# A minibinder against the KH-like domain of Der

A tyrosine, the first of two side by side on a strand, marks this site on the KH-like domain of the GTPase Der from Parasynechococcus marenigrum. The starting binder, 66 residues with three helices, lay across that strand and its neighbours. All structures and binding outcomes here were computed, and none was measured.

Target: RRVSTSVVNEVLKEALSWRSPPTTRGGRQGRLYYGTQVASRPPSFTLFVNDPKLFGDTYRRYVERQIREGLGFDGTPVKLYWRGKQ

Starting binder: MKPIEDMSDEEAEAYVERIADKFARDPDSRAGIRADAGPEGFEAALQRMIEIMREAIREAYRELRQ

Modelled complex:
Amino acid sequence: RRVSTSVVNEVLKEALSWRSPPTTRGGRQGRLYYGTQVASRPPSFTLFVNDPKLFGDTYRRYVERQIREGLGFDGTPVKLYWRGKQ
Amino acid sequence: MKPIEDMSDEEAEAYVERIADKFARDPDSRAGIRADAGPEGFEAALQRMIEIMREAIREAYRELRQ
């Protein structure tokens, strides 16, 4: 099942509005700029961020759950790929 | 629109360019990049993120075809 890029980004924006990424001790905050679906078997999404290292496991699992629930993939594994500056 | 797994090479490249264009024009994405990179670093950071995006989608396409 394929979901449009605009719908993916609507769900991502809602998720970020409810829970912002944590800020590191240096004051840098993770910023998720954009997302798009890159596969459907299984549903897989690439998320474009400022720095993947700013997104810890707990926050990544939160976004994964929001994608799964918000896009109607409940009970289905989804894959998230976090891409940005190294 | 068909899944990237089922696209021809031409369709996948058109998809890459379409998504890159949408990203480059998205006001929220631009605002976020500007906030992170600052006004003077904005344009360079935007272009780098566009290229990261193109490479990531092309890589996903190549992996799915194998």

Changes always refer to the binder. Each mutant was compared with the parent sequence, the best design up to that point.

## The N-terminal loop and helices 2 and 3

In K2N+P3Q+I33E, the old K2 and P3 had only grazed target R2, with P3 also near S40, while I33 in helix 2 had rested against target Y33. Seemingly, the mutant's predicted affinity was far lower than that of the parent sequence. No reliable pose emerged. A charge against the tyrosine ring may have been costly, but the three changes could not be separated.

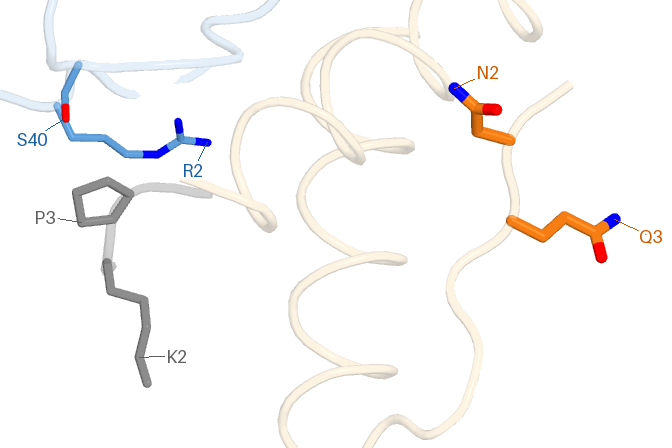
P3Q and K2N near target R2 and S40, overlaid on the earlier pose, with old side chains gray, new ones orange and target residues blue. Only one of the repeated predictions is pictured each time, with dashes for its possible hydrogen bonds; the text goes by what most predictions agree on, which may be fewer bonds.

A56G removed a helix 3 methyl group that had touched target F48 and R83. The expected effect on affinity was essentially none. Glycine only brushed R83, while binder D36 gained contact with target R31, so the methyl appeared dispensable.

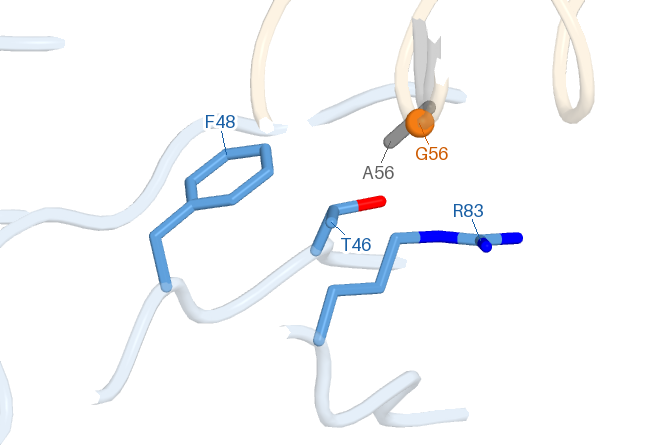
A56G beside target T46, F48 and R83.

S29L replaced a helix 2 serine that had leaned on target Y33 and hydrogen-bonded to its backbone. The mutant showed far poorer predicted binding. It could not be placed with confidence, probably because leucine lacks the hydroxyl and needs more room beside the strand.

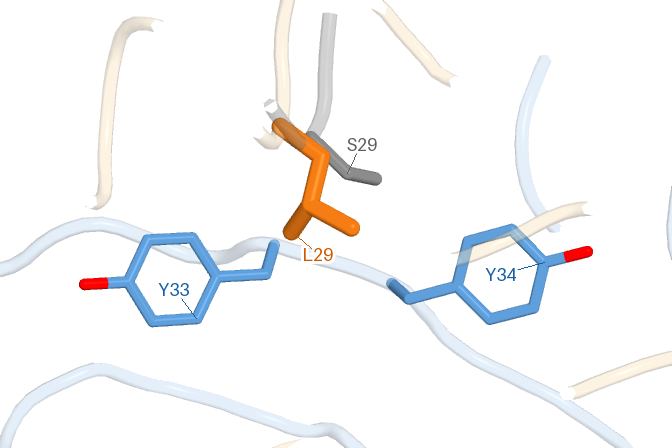
S29L beside target Y33 and Y34.

F23L+I33V+D36I altered F23 in helix 1, which had lain against target Y33 and Y34, I33, which had met Y33, and D36 in helix 2, which had formed a salt bridge with target R28 and a hydrogen bond with N50. Predicted affinity fell far below the parent's. The pose was uncertain, and either reduced packing or lost polar bonds could have been responsible.

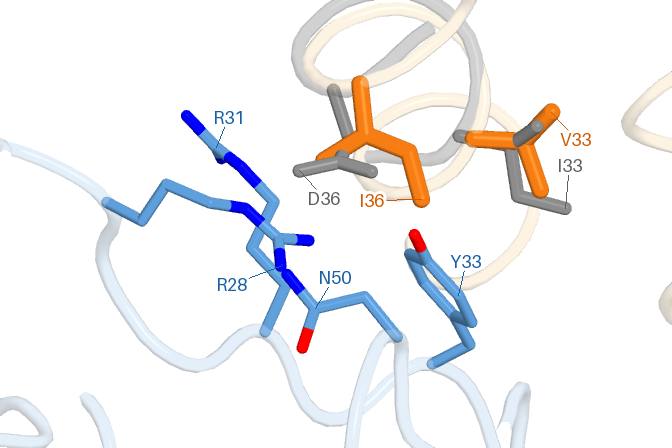
D36I and I33V, overlaid on the earlier pose, with target R28, R31, Y33 and N50.

M53L changed a helix 3 methionine that had touched both target Y34 and F48. The computed effect on affinity was detrimental. Leucine kept F48 but lost Y34, and new bonds from binder D36 to target R31 and Y33 did not compensate. Methionine's longer, flexible chain probably spanned the two rings better.

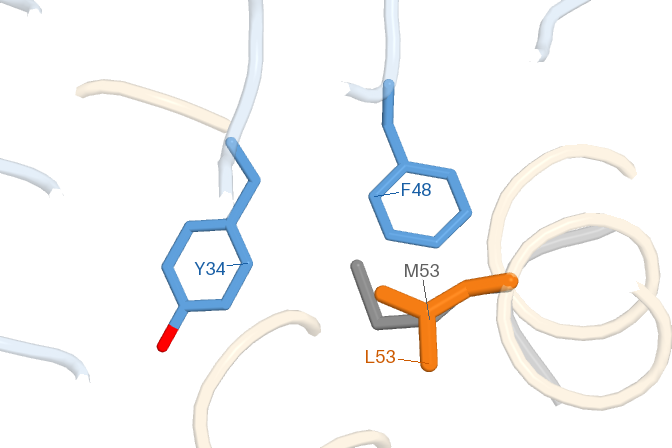
M53L with target Y34 and F48.

## Helix 1 and the loop before it

K22M replaced a helix 1 lysine that had made only glancing contact with target Y34. The mutant showed better predicted binding and became the parent sequence. M22 settled against T5 in a target helix, suggesting that an uncharged, greasy chain suited the threonine's methyl group.

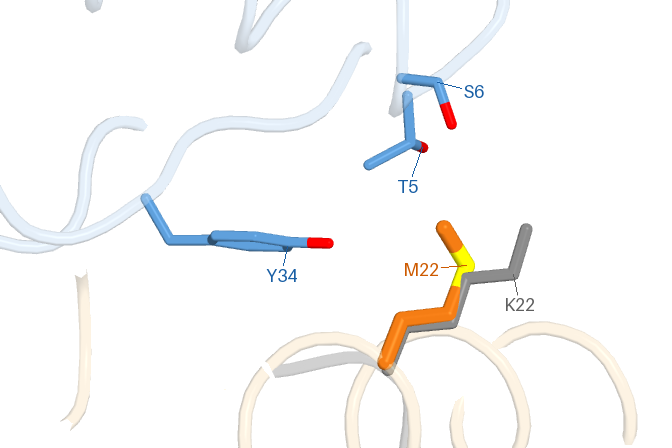
K22M near target T5, S6 and Y34.

I4V+F23M+R48E changed I4, a loop residue against target V38, F23, now against Y34, and R48 in helix 3, which had no stable target contact. The mutant's modelled affinity was lower than the parent's. V4 and M23 kept their partners, and E48 formed a salt bridge with target K85. Binder M1 and P3 gained contacts, but E5 lost its packing against target S40, and M49 its contact with G84. No single change could be blamed.

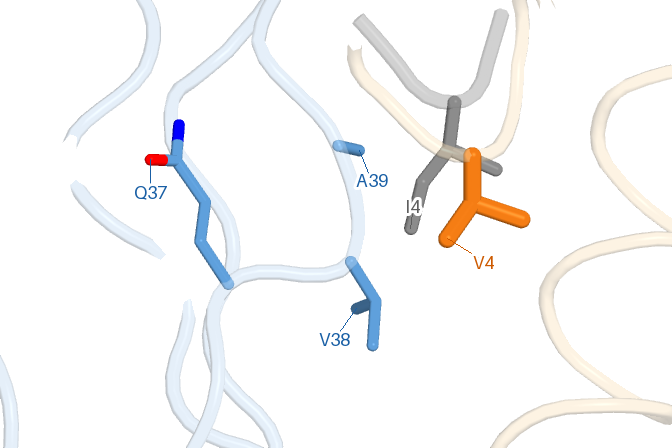
I4V beside target Q37, V38 and A39.

F23K swapped the ring lying against target Y34 for a lysine. The predicted effect on affinity was severely detrimental. No dependable pose was found, plausibly because a charged chain fitted badly where two aromatic rings had met.

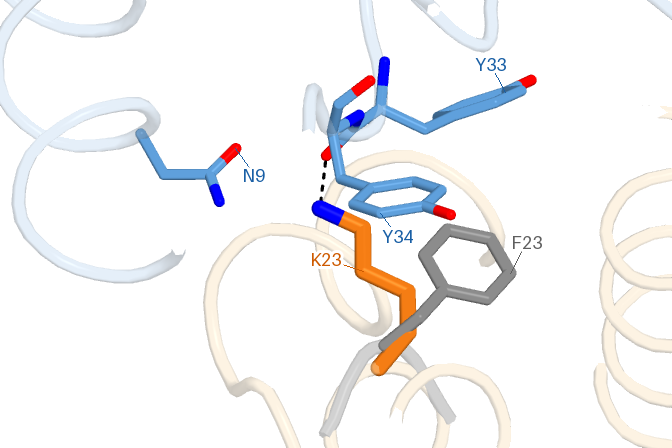
F23K with target N9, Y33 and Y34.

E5K+D6E+M22R involved E5, which had nestled along target A39 to R41 and hydrogen-bonded to the S40 and R41 backbone, D6, which had paired with R41, and M22, against T5. The mutant showed far poorer computed binding. K5 and E6 held no lasting contacts, and R22 only skimmed target T5, S6 and Y34. Reversing a charge beside R41 was a likely contributor, though it was not tested alone.

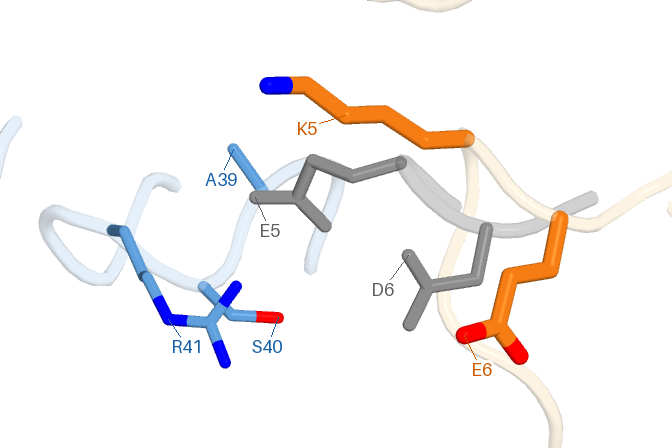
E5K and D6E near target A39, S40 and R41.

## The target's strands and flanking arginines

Y15F removed the hydroxyl from a helix 1 tyrosine that had touched target R2 and hydrogen-bonded to T36 and the Q37 backbone. Predicted affinity was about the same, and the parent stayed. F15 only brushed T36 and Q37, while binder R48 gained contact with target K85. The hydrogen bonds apparently gave little net benefit.

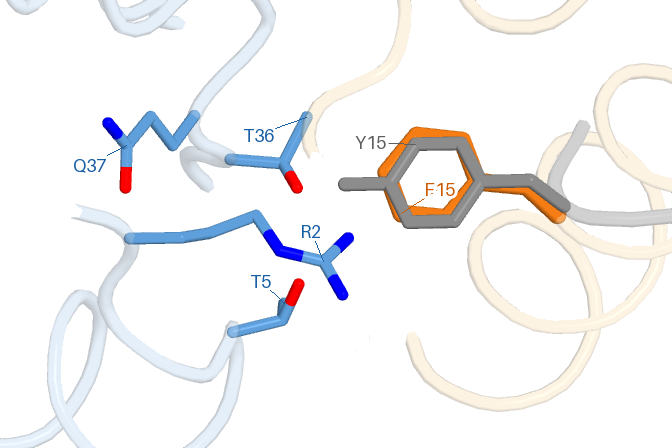
Y15F with target R2, T5, T36 and Q37.

S29L was then tried on the parent containing M22, where the serine still bonded to the target Y33 backbone. The expected effect on affinity was strongly detrimental. Again no trustworthy pose appeared, supporting the need for a small hydrogen-bonding side chain here.

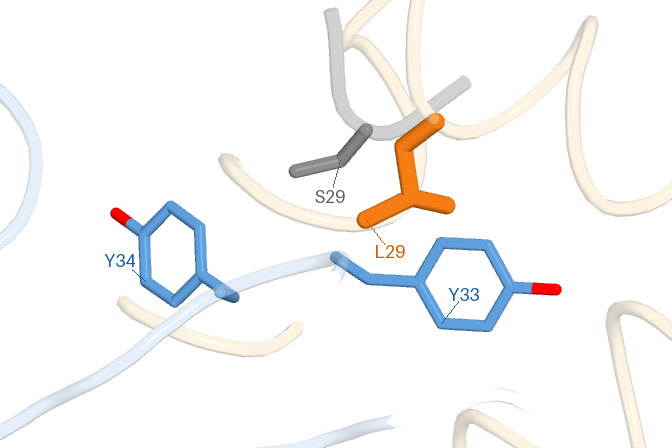
S29L next to target Y33 and Y34.

Y15V took away the whole ring that had reached target R2, T36 and Q37. The mutant showed far poorer predicted binding. Valine made no persistent contact, and although binder I57 gained target F48, I19 lost T5 and E5 lost packing against S40. Since phenylalanine had been tolerated, the ring's bulk probably mattered more than its hydroxyl.

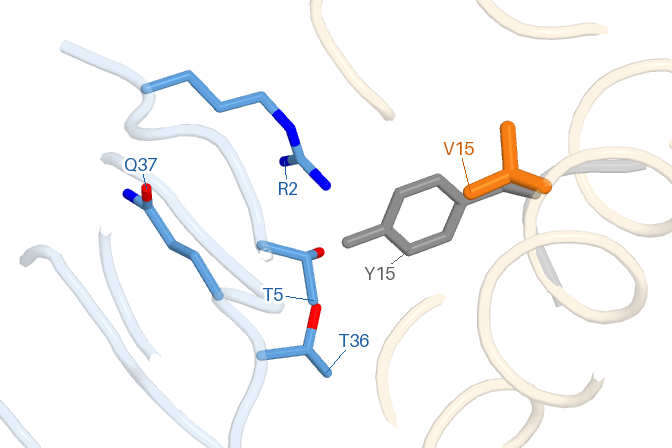
Y15V with target R2, T5, T36 and Q37.

A60E changed a helix 3 alanine that had sat against target V38. Modelled affinity was lower than the parent's. E60 kept V38, reached Y81 and formed a salt bridge with R83, but binder M49 lost target G84 and I57 lost T36. The larger, charged residue may have nudged the helix out of place.

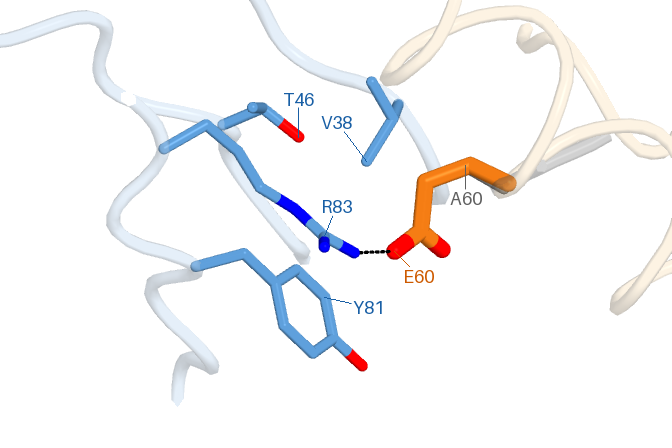
A60E among target V38, T46, Y81 and R83.

I4V+Y15F+L64A combined changes at I4, against target V38, Y15, against R2 and bonded to T36 and Q37, and L64 in helix 3, against A39. The predicted effect on affinity was beneficial, and the mutant became the parent sequence. V4 touched target R2, V38 and A39 and made a backbone hydrogen bond to S40. F15 kept R2 and A64 kept A39, while binder I57 gained target F48, Y61 gained V38, and E5 lost A39. The smaller side chains may together have allowed a closer fit, but no one change could take the credit.

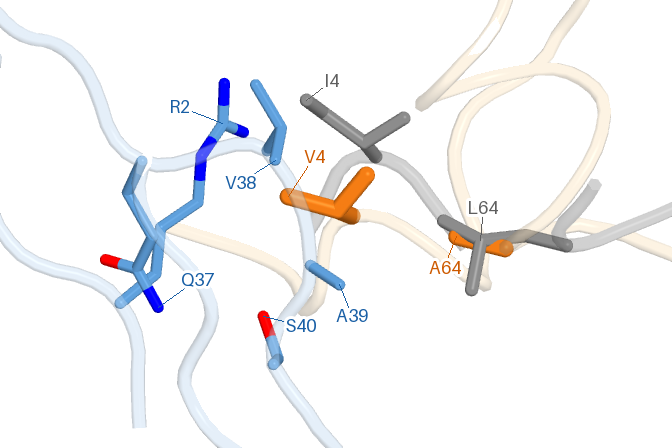
I4V and L64A near target R2, Q37, V38, A39 and S40.

D36L replaced the aspartate that had paired with target R28, touched R31 and hydrogen-bonded to N50. The mutant showed far poorer computed binding. Leucine retained only R31, and binder M49 lost target F48. This polar, arginine-rich patch apparently preferred a carboxylate.

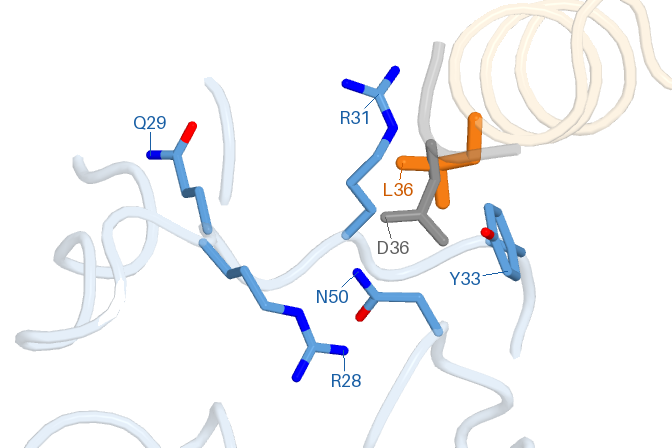
D36L with target R28, Q29, R31, Y33 and N50.

A56L enlarged the alanine facing target F48 and R83. Predicted affinity dropped far below the parent's. Leucine touched the same residues, and a few contacts formed elsewhere, but binder V4 lost target R2 and its bond to S40, and E5 lost packing against S40. As glycine had been tolerated, the extra bulk probably levered the binder out of position.

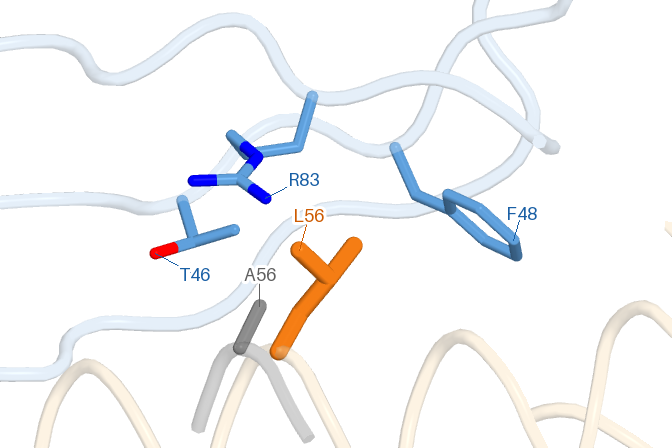
A56L beside target T46, F48 and R83.

## The whole interface

The best design carried I4V+Y15F+K22M+L64A. Its predicted binding was far better than that of the start, and its interface was modelled with confidence.

Final binder: MKPVEDMSDEEAEAFVERIADMFARDPDSRAGIRADAGPEGFEAALQRMIEIMREAIREAYREARQ

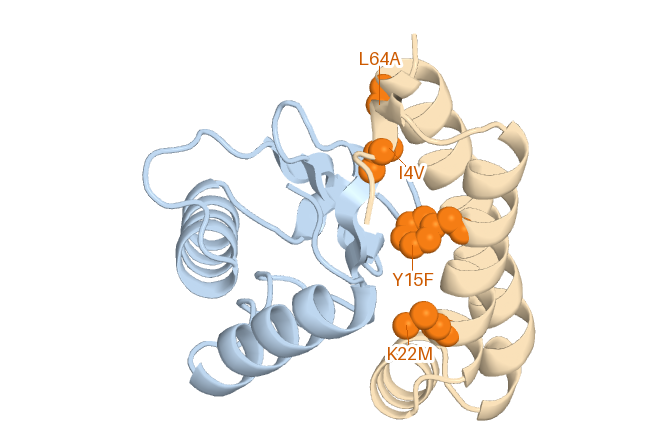
The final complex, with the target pale blue, the binder pale orange and the changed side chains as orange spheres.

The predictions favored a nonpolar face over the target's strands and adjoining helix: binder F23 against target Y34, M53 spanning Y34 and F48, M22 against T5, and an aromatic ring at position 15 near R2. Binder I33 and M49 covered target Y33, though neither was changed alone.

Around that face, they favored binder S29 bonded to the target Y33 backbone and D36 facing R28 and N50. The acidic E5 and D6 beside target S40 and R41 also looked worth keeping, on evidence from a combined mutant. Small residues suited binder positions 56 and 60, and V4 and A64 helped as a set with F15.

The predictions disfavored lysine at binder position 23, leucine at 29, 36, 53 or 56, valine at 15 and glutamate at 60. Neither mutant in which a new glutamate formed a salt bridge was predicted to bind better, and both lost packing elsewhere.